# What a minibinder needs against a STAS/SEC14 domain

The target is a STAS/SEC14 domain-containing protein from Hymenobacteraceae.

Target sequence: MGYLTEENIKTGARAYTQALAEAGYKCVLNDTRLIIGSWDHSIDWVVNEWAPSAAKAGLKRFAMLANPESLGESSASTFLSEVKAFEARSFDNLDTARKWLAEAYTR

Starting binder: LRVSRPREGDVTYLLEDDDGVETLLRIRPIGPDDPDNPFGAPYLEVTWSNVVPDEDDYEEITLEEFLQ

In silico complex, binder last:
């Protein structure tokens, strides 16, 4: 069953934030659909530490996909309600998420 | 904490924390010309899972190499 730990979240988030900066991109599509378990334990860190650093790296729009009816979706909802550093939304499919991310490149 | 990458194929990293919990992480830059990007706006695709493939297909790397 899909479960994210605090250490793995921090390591992965730091790595993909660096990849975002190296690519020079403004958008992330974060697919957590295979994760069922709660990651509430990391919300303070992702909101207060990771999100500002990701914004400095150039992040403007952050799209999330989550497993419906899971504790992971509940964690994602909490994160989305608290994050202020960039625009963040949840989606139930890749196509709608990709369309929304593309709008970051309009005025 | 241990990080491993596939010996061949897709760029999908295996993260193993100090308690031995494994997470599979894929990080893919999707450029404006990528066939997976019909809207032409670049984005970073990140996928998380715990469905771990055969570890014999992976090799350990340093954290510095992973973050490089």
């Amino acid at each position: 069953m899909g479960y994210l730990t605090e250490e793995n979240i921090k390591t992965g988030a730091r790595a993909y934030t660096q990849a975002l900066a190296e690519a020079g991109y403004k958008c992330v599509l974060n697919d957590t659909r295979l994760i069922i378990g709660s990651w509430d334990h990391s919300i303070d860190w992702v909101v207060n530490e990771w999100a500002p650093s990701a914004a400095k790296a150039g992040l403007k729009r952050f799209a999330m996909l989550a497993n419906p009816e899971s504790l992971g979706e509940s964690s994602a909802s909490t994160f989305l309600s608290e994050v202020k550093a960039f625009e963040a939304r949840s989606f139930d499919n890749l196509d709608t998420a990709r369309k929304w991310l593309a709008e970051a490149y309009t005025r | 904490l241990r990080v491993s990458r596939p010996r061949e194929g897709d760029v999908t990293y295996l993260l193993e924390d100090d308690d031995g919990v494994e997470t599979l992480l894929r990080i893919r830059p999707i450029g404006p010309d990528d066939p997976d990007n019909p809207f032409g706006a670049p984005y970073l695709e990140v996928t998380w899972s715990n469905v771990v493939p055969d570890e014999d297909d992976y090799e350990e790397i340093t954290l510095e190499e992973f973050l490089q």

Every structure and every verdict on binding below was computed by prediction; nothing was measured at the bench.

## 1. Leu1 to Met, Ile30 to Leu, Phe39 to Asp

This variant makes three edits to the starting binder: Leu1 to Met, Ile30 to Leu and Phe39 to Asp. It is a better predicted binder, so all three are carried forward into the parent sequence.

Binder position 39 lies in a loop facing the target's C-terminal helix. Phe39 packs there against target residues Arg98, Lys99 and Ala102; Asp39 forms salt bridges with Arg98 and Lys99 instead, though it also comes near the like-charged Asp95. Met1 keeps Leu1's contacts with target Glu7 and Thr11 and adds Asn8, while residue 30 hardly meets the target either way. An acid suits a basic patch, which may explain part of the gain, but the three edits can't be separated here.

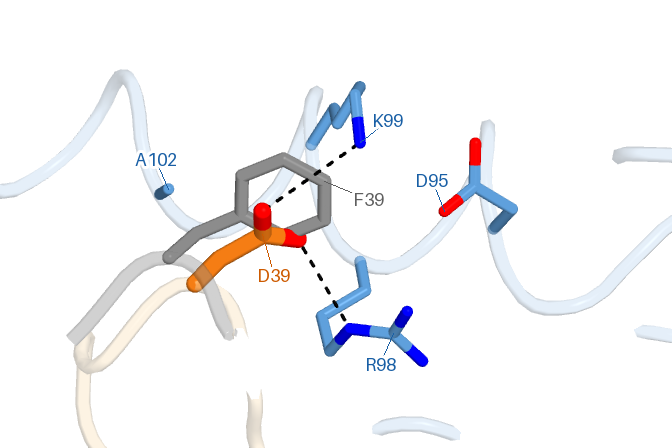
Phe39 to Asp, with the old side chain in gray, the new one in orange and target residues Asp95, Arg98, Lys99 and Ala102 in blue. In every panel, a dashed line is a polar contact in that particular model; the description keeps to bonds found in a majority of the models.

## 2. Pro38 to His, Pro42 to Phe, Val46 to Arg

The next variant combines Pro38 to His, Pro42 to Phe and Val46 to Arg. Predicted affinity decreases sharply, and the parent sequence stands.

Binder Val46, on a strand, packs on target Tyr16. Arg46 still does, and adds hydrogen bonds to Tyr16 and Asn30. Phe42 keeps proline's contacts with Tyr25 and Tyr105, but His38 loses the packing on Arg98. Farther off, the backbones of binder Asp17 and Val21 let go of Asn8. The new bonds at position 46 evidently don't pay for the whole change, and which edit does the harm is unresolved.

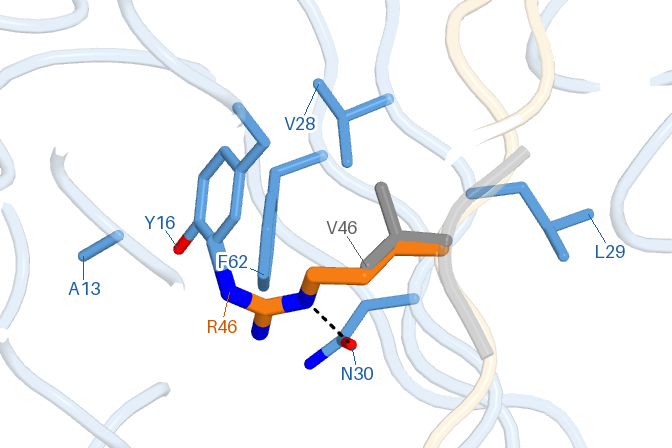
Val46 to Arg, near target residues Ala13, Tyr16, Val28, Leu29, Asn30 and Phe62.

## 3. Pro42 to Gln

Here a single edit, Pro42 to Gln, is expected to hurt binding, and it is dropped.

Binder residue 42 sits in the loop just before the strand that pairs with the target. Gln42 keeps everything Pro42 had: packing on target Tyr25 and Tyr105, and a backbone hydrogen bond to Tyr105. The losses are nearby, where binder Pro38 and Asp39 no longer pack on Arg98. Proline is unusually rigid, so replacing it may loosen this loop.

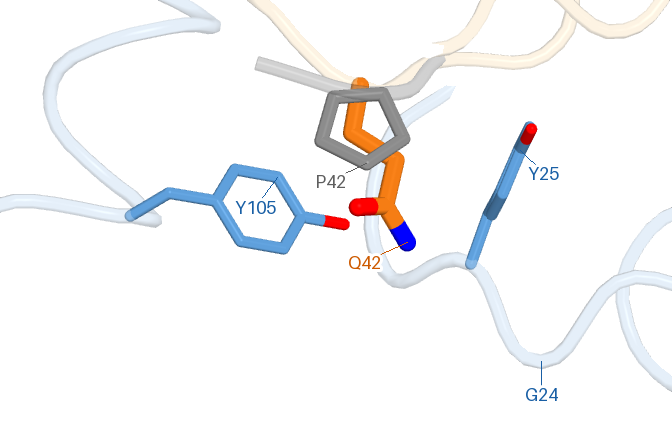
Pro42 to Gln, near target residues Gly24, Tyr25 and Tyr105.

## 4. Leu25 to Phe, Asp36 to Asn, Pro42 to Leu

Three edits come together: Leu25 to Phe, Asp36 to Asn and Pro42 to Leu. The result is a much poorer predicted binder than the parent sequence, which is kept.

On its strand, Phe25 keeps Leu25's packing on target Gly12 and reaches Tyr16 as well. Asn36 gains a backbone hydrogen bond to Arg98, and Leu42 repeats proline's contacts. Yet binder Pro38 and Asp39 again lose their packing on Arg98. Losing proline's rigidity could contribute, as it could with Gln42, but the other two edits may share the blame.

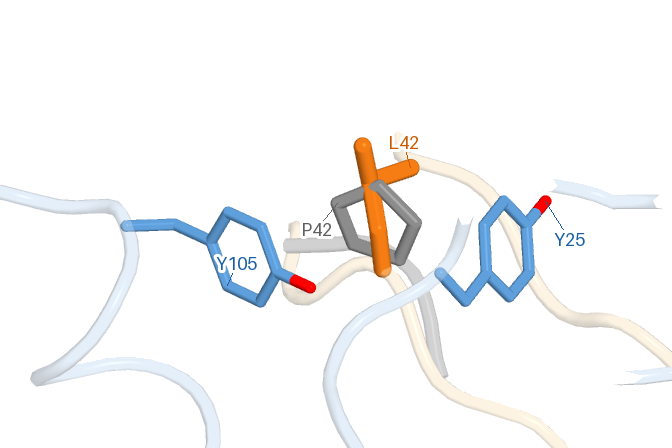
Pro42 to Leu, near target residues Tyr25 and Tyr105.

## 5. Asp54 to Asn

Asp54 to Asn is predicted to be harmless, neither helping nor hurting, and the parent sequence keeps its Asp.

Position 54 is in a binder loop with no steady contact to the target before or after the edit. Removing a negative charge there leaves the interface as it was, which fits the flat result.

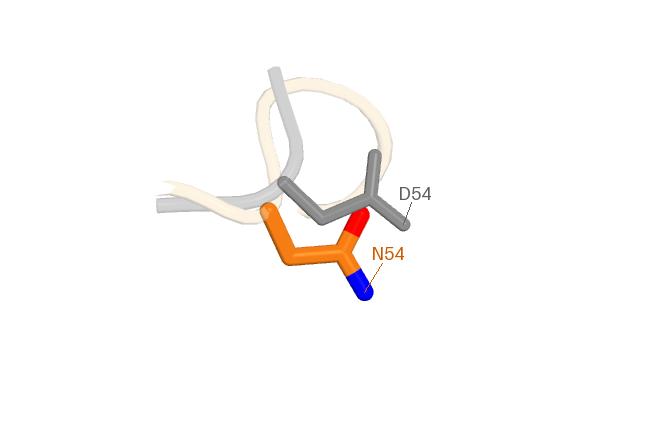
Asp54 to Asn, with no target residue close enough to be drawn.

## 6. Glu22 to Lys, Leu25 to Tyr, Leu63 to Ile

This variant carries Glu22 to Lys, Leu25 to Tyr and Leu63 to Ile. Predicted affinity is essentially unchanged, so none of them is adopted.

Tyr25 packs on target Gly12 and Tyr16, and its side chain hydrogen-bonds to the backbone of both. Against that, binder Leu15 loses its packing on Asn8, and Ile27 its packing on Ala15. Lys22 touches Asn8 as lightly as Glu22 did, and Ile63 gives up only a slight contact with Thr11. The larger, more polar Tyr25 may simply trade one set of contacts for another.

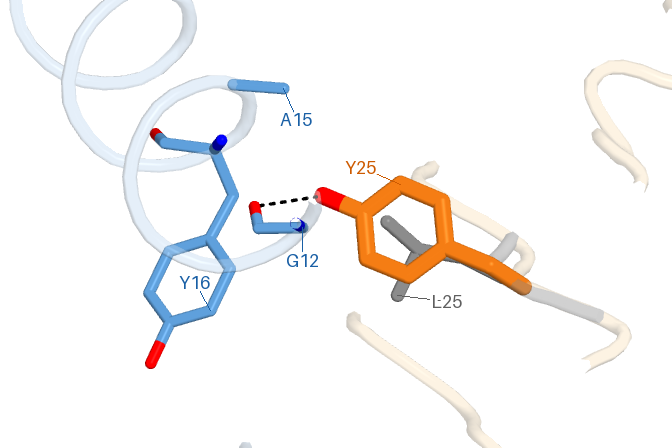
Leu25 to Tyr, near target residues Gly12, Ala15 and Tyr16.

## 7. Leu15 to Gln, Asn37 to Glu

Leu15 to Gln and Asn37 to Glu are made together. The pair is predicted to be strongly harmful, and the parent sequence remains.

Binder Leu15 packs on target Asn8. Gln15 swaps that for side-chain hydrogen bonds to the backbone of Asn8 and Gly12, while Glu37 forms a salt bridge with Arg98. Both look attractive alone, but the backbones of binder Asp17 and Val21 lose their hydrogen bonds to Asn8. A polar side chain may be a poor stand-in for leucine at position 15, though Glu37 can't be cleared.

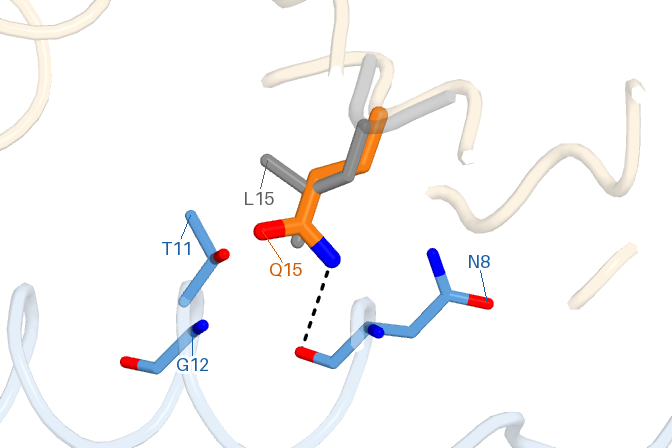
Leu15 to Gln, near target residues Asn8, Thr11 and Gly12.

## 8. Val21 to Thr, Glu22 to Arg, Pro38 to Ala

The edits are Val21 to Thr, Glu22 to Arg and Pro38 to Ala. No real change in binding is expected, and they are left behind.

Thr21 keeps Val21's packing on target Thr5 and its backbone hydrogen bond to Asn8. Arg22 grazes Asn8 as Glu22 did, and Ala38 retains only a light touch on Arg98. Threonine is close to valine in size and shape, which likely explains why position 21 tolerates it.

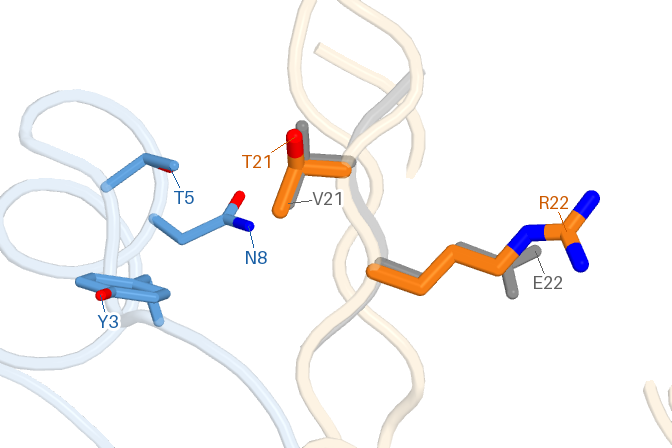
Val21 to Thr and Glu22 to Arg, near target residues Tyr3, Thr5 and Asn8.

## 9. Val21 to Ser, Thr23 to Asn

Now Val21 becomes Ser and Thr23 becomes Asn. This is a poorer predicted binder, and the parent sequence is retained.

Asn23 preserves both the packing and the hydrogen bond that Thr23 makes with target Asn8. Ser21 does not hold on: it only grazes Thr5 and Asn8, and the backbone bond to Asn8 is gone. Neighboring binder residues Asp17 and Asp18 lose backbone hydrogen bonds too. Serine is smaller than valine or threonine and may fill the site too poorly, though the edits were not tested apart.

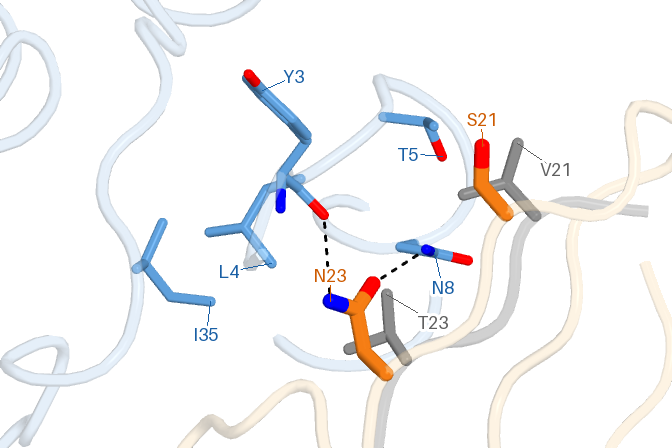
Thr23 to Asn and Val21 to Ser, near target residues Tyr3, Leu4, Thr5, Asn8 and Ile35.

## 10. Leu15 to Glu, Thr47 to Ser

Leu15 to Glu and Thr47 to Ser together are expected to hurt, and neither is kept.

Ser47 still packs on target Asp31, as Thr47 did. Glu15, by contrast, has no steady contact with the target, and binder Met1 loses its packing on Glu7 and Asn8. A charged side chain seems ill suited to replace leucine's greasy packing, in keeping with the Gln15 result.

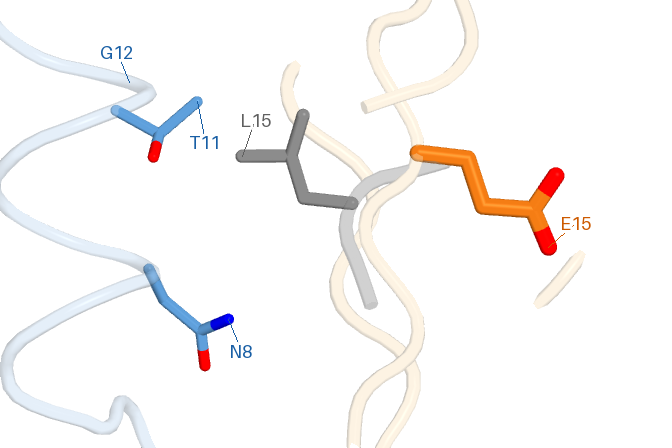
Leu15 to Glu, near target residues Asn8, Thr11 and Gly12.

## 11. Met1 to Leu, Leu30 to Ile, Asn37 to Asp

This variant returns two positions to their starting residues, Met1 to Leu and Leu30 to Ile, and adds Asn37 to Asp. Predicted affinity decreases, so the parent sequence holds.

Leu1 gives up Met1's packing on target Asn8 but keeps Glu7 and Thr11. Ile30 and Asp37 make only the faint contacts their predecessors made. Elsewhere, binder Pro38 and Asp39 lose their packing on Arg98. Methionine's longer, more flexible side chain may help at the first position, but three edits moved at once.

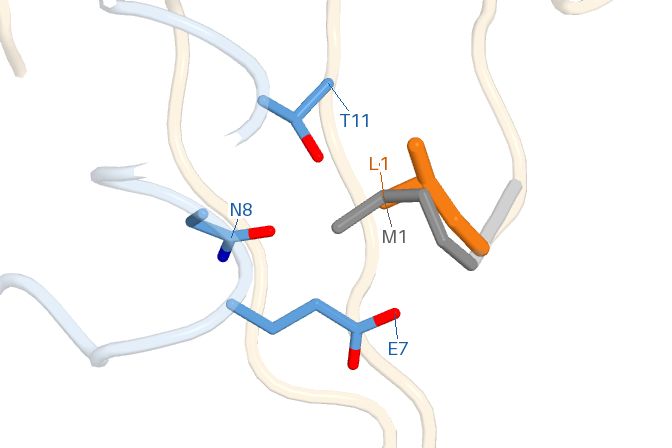
Met1 to Leu, near target residues Glu7, Asn8 and Thr11.

## 12. Val11 to Asp

Val11 to Asp is predicted to be helpful, and Asp11 joins the parent sequence.

Neither Val11 nor Asp11, in a binder loop, has a steady contact with the target, so the contacts don't explain the gain. If the position is exposed to water, a charged residue would be more at ease there than a greasy one.

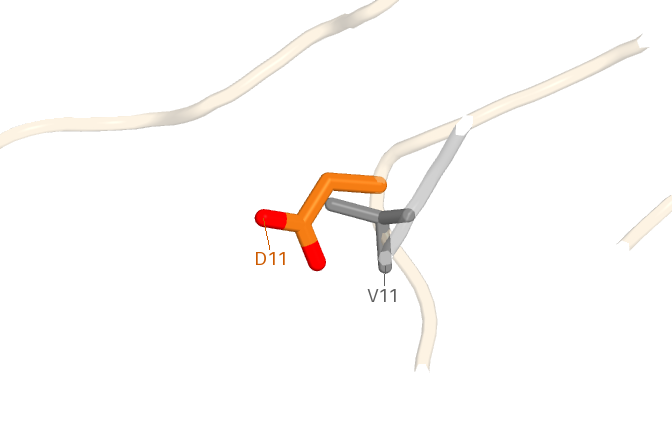
Val11 to Asp, with no target residue close enough to be drawn.

## 13. Asp36 to Glu

Lengthening Asp36 to Glu makes no appreciable difference to predicted binding, and Asp36 stays.

Both side chains only brush target Arg98 from the binder's loop. The negative charge is the same in each, which fits the even result.

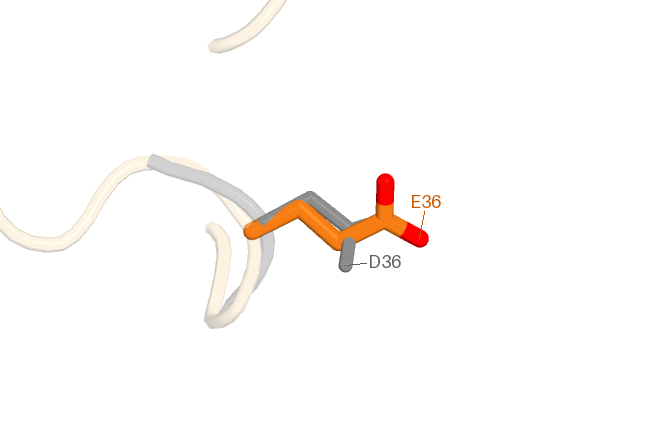
Asp36 to Glu, with no target residue close enough to be drawn.

## 14. Asp19 to Gly

Asp19 to Gly is computed to be neutral, and it is not adopted.

Residue 19 lies in a binder loop without steady target contact, so little is lost by trimming its side chain. Binder Asn50 does lose its packing on target Tyr3, apparently at no net cost.

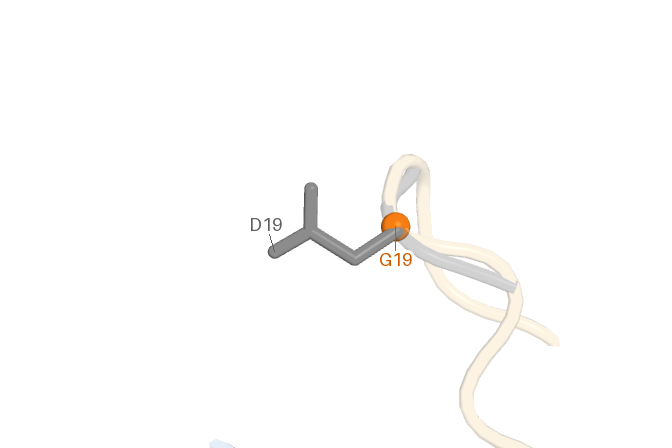
Asp19 to Gly, with no target residue close enough to be drawn.

## 15. Leu63 to Glu

Leu63 to Glu, on the binder's helix, gives a poorer predicted binder, and leucine is kept.

Residue 63 makes only slight contact with target Thr11 in either form. Elsewhere, binder Trp48 loses its packing on Thr32, and the side chain of Asn50 loses its hydrogen bond to the backbone of Tyr3. A charge may be unwelcome where leucine sits, but the direct contacts hardly show why.

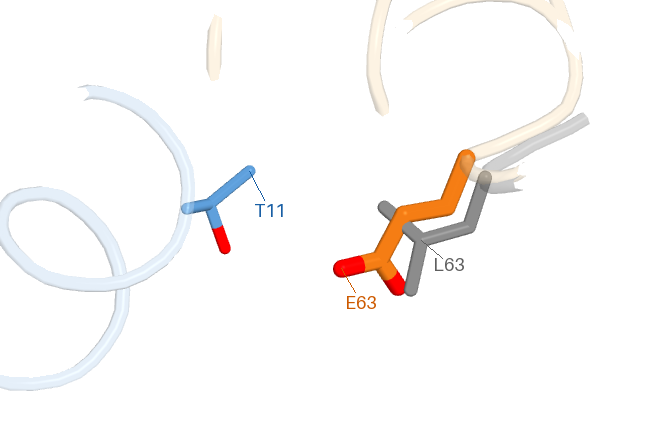
Leu63 to Glu, near target residue Thr11.

## 16. Met1 to Ile, Glu45 to Phe, Leu63 to Phe

Met1 to Ile, Glu45 to Phe and Leu63 to Phe are combined. Binding is expected to suffer badly, and all three are discarded.

Phe45 gains packing on target Leu29, Asp31 and Leu94, where Glu45 barely reached Leu29. Ile1 keeps only Thr11, losing Glu7 and Asn8, and Phe63 touches Thr11 as lightly as Leu63. The shorter reach of isoleucine may matter at position 1, but the culprit can't be singled out.

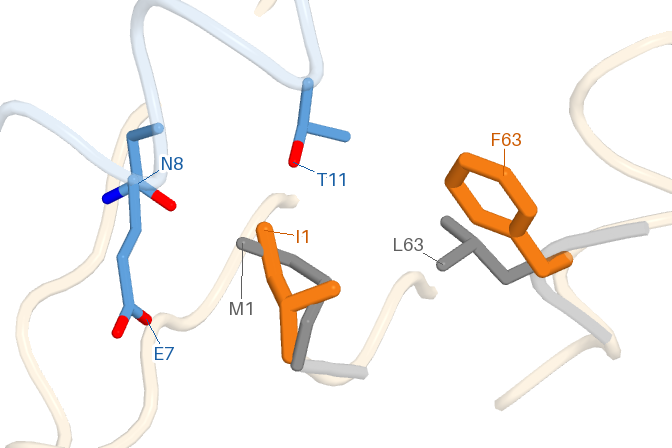
Met1 to Ile and Leu63 to Phe, near target residues Glu7, Asn8 and Thr11.

## 17. Gly9 to Ser

On its own, Gly9 to Ser leaves predicted affinity about level, and the parent sequence keeps glycine for now.

Neither residue has steady contact with the target from this binder loop. Met1 gains a backbone hydrogen bond to target Glu7 while Leu67 loses one to Gln18, a swap that may roughly cancel.

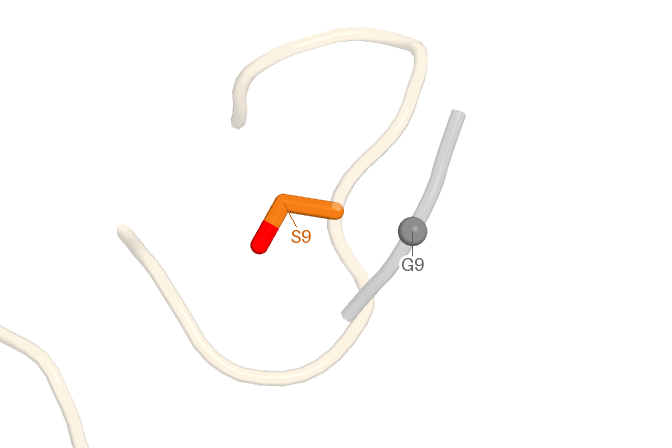
Gly9 to Ser, with no target residue close enough to be drawn.

## 18. Pro6 to Asp, Gly9 to Ser

Gly9 to Ser appears again, now with Pro6 to Asp. The pair is a better predicted binder, and both edits are carried forward.

Neither position steadily contacts the target, and the interface gains nothing visible. Since Ser9 alone was neutral, the benefit seems to need Asp6, by itself or together with Ser9. The contacts don't say why.

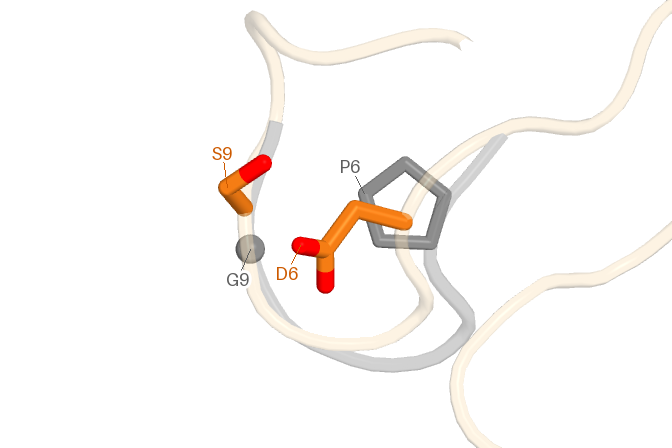
Pro6 to Asp and Gly9 to Ser, with no target residue close enough to be drawn.

This last variant is the best of the run, predicted to bind far better than the starting design. It carries Leu1 to Met, Pro6 to Asp, Gly9 to Ser, Val11 to Asp, Ile30 to Leu and Phe39 to Asp.

Final binder: MRVSRDRESDDTYLLEDDDGVETLLRIRPLGPDDPDNPDGAPYLEVTWSNVVPDEDDYEEITLEEFLQ

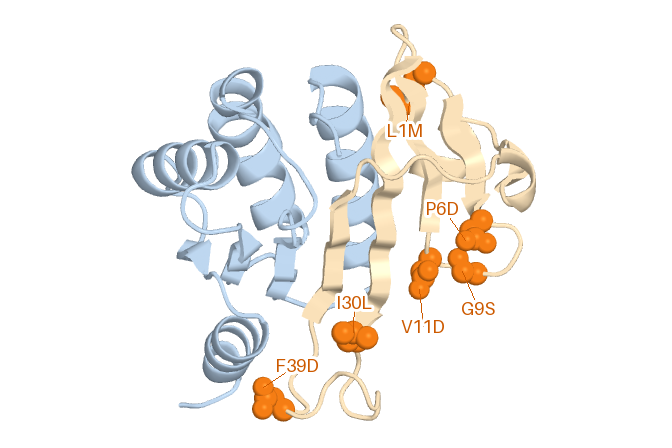
The whole final complex, with the target in pale blue, the binder in pale orange and the side chains that differ from the start as orange spheres.

## What this target wants from a binder

The predictions favor a binder whose strand, centered on Leu44, Val46 and Trp48, pairs with target residues Cys27 to Asp31 while its side chains pack on the neighboring helix around Tyr16. Leu44 and Trp48 were never varied, so their importance is read from contacts alone. Arg46 appeared only in a losing combination, which is a mild warning against charge there.

Around target Asn8, leucine is favored at position 15; Gln and Glu both came with losses, each beside another edit. Position 21 accepts Val or Thr, while Ser is doubtful. Met looks best at position 1, though Leu and Ile were never tested alone against it.

Near the basic pair Arg98 and Lys99, an acid at position 39 is a reasonable choice, but more acid nearby is no sure gain: Glu37 and Asp37 both sat in losing variants. Pro42 is best left alone, since Gln alone hurt and Phe and Leu fared badly in company. Position 63 should avoid Glu.

Away from the contacts, Asp at position 11 helps, and Asp6 helps alongside Ser9. Residues that never touch the target can still matter, and added contacts don't guarantee a better predicted binder.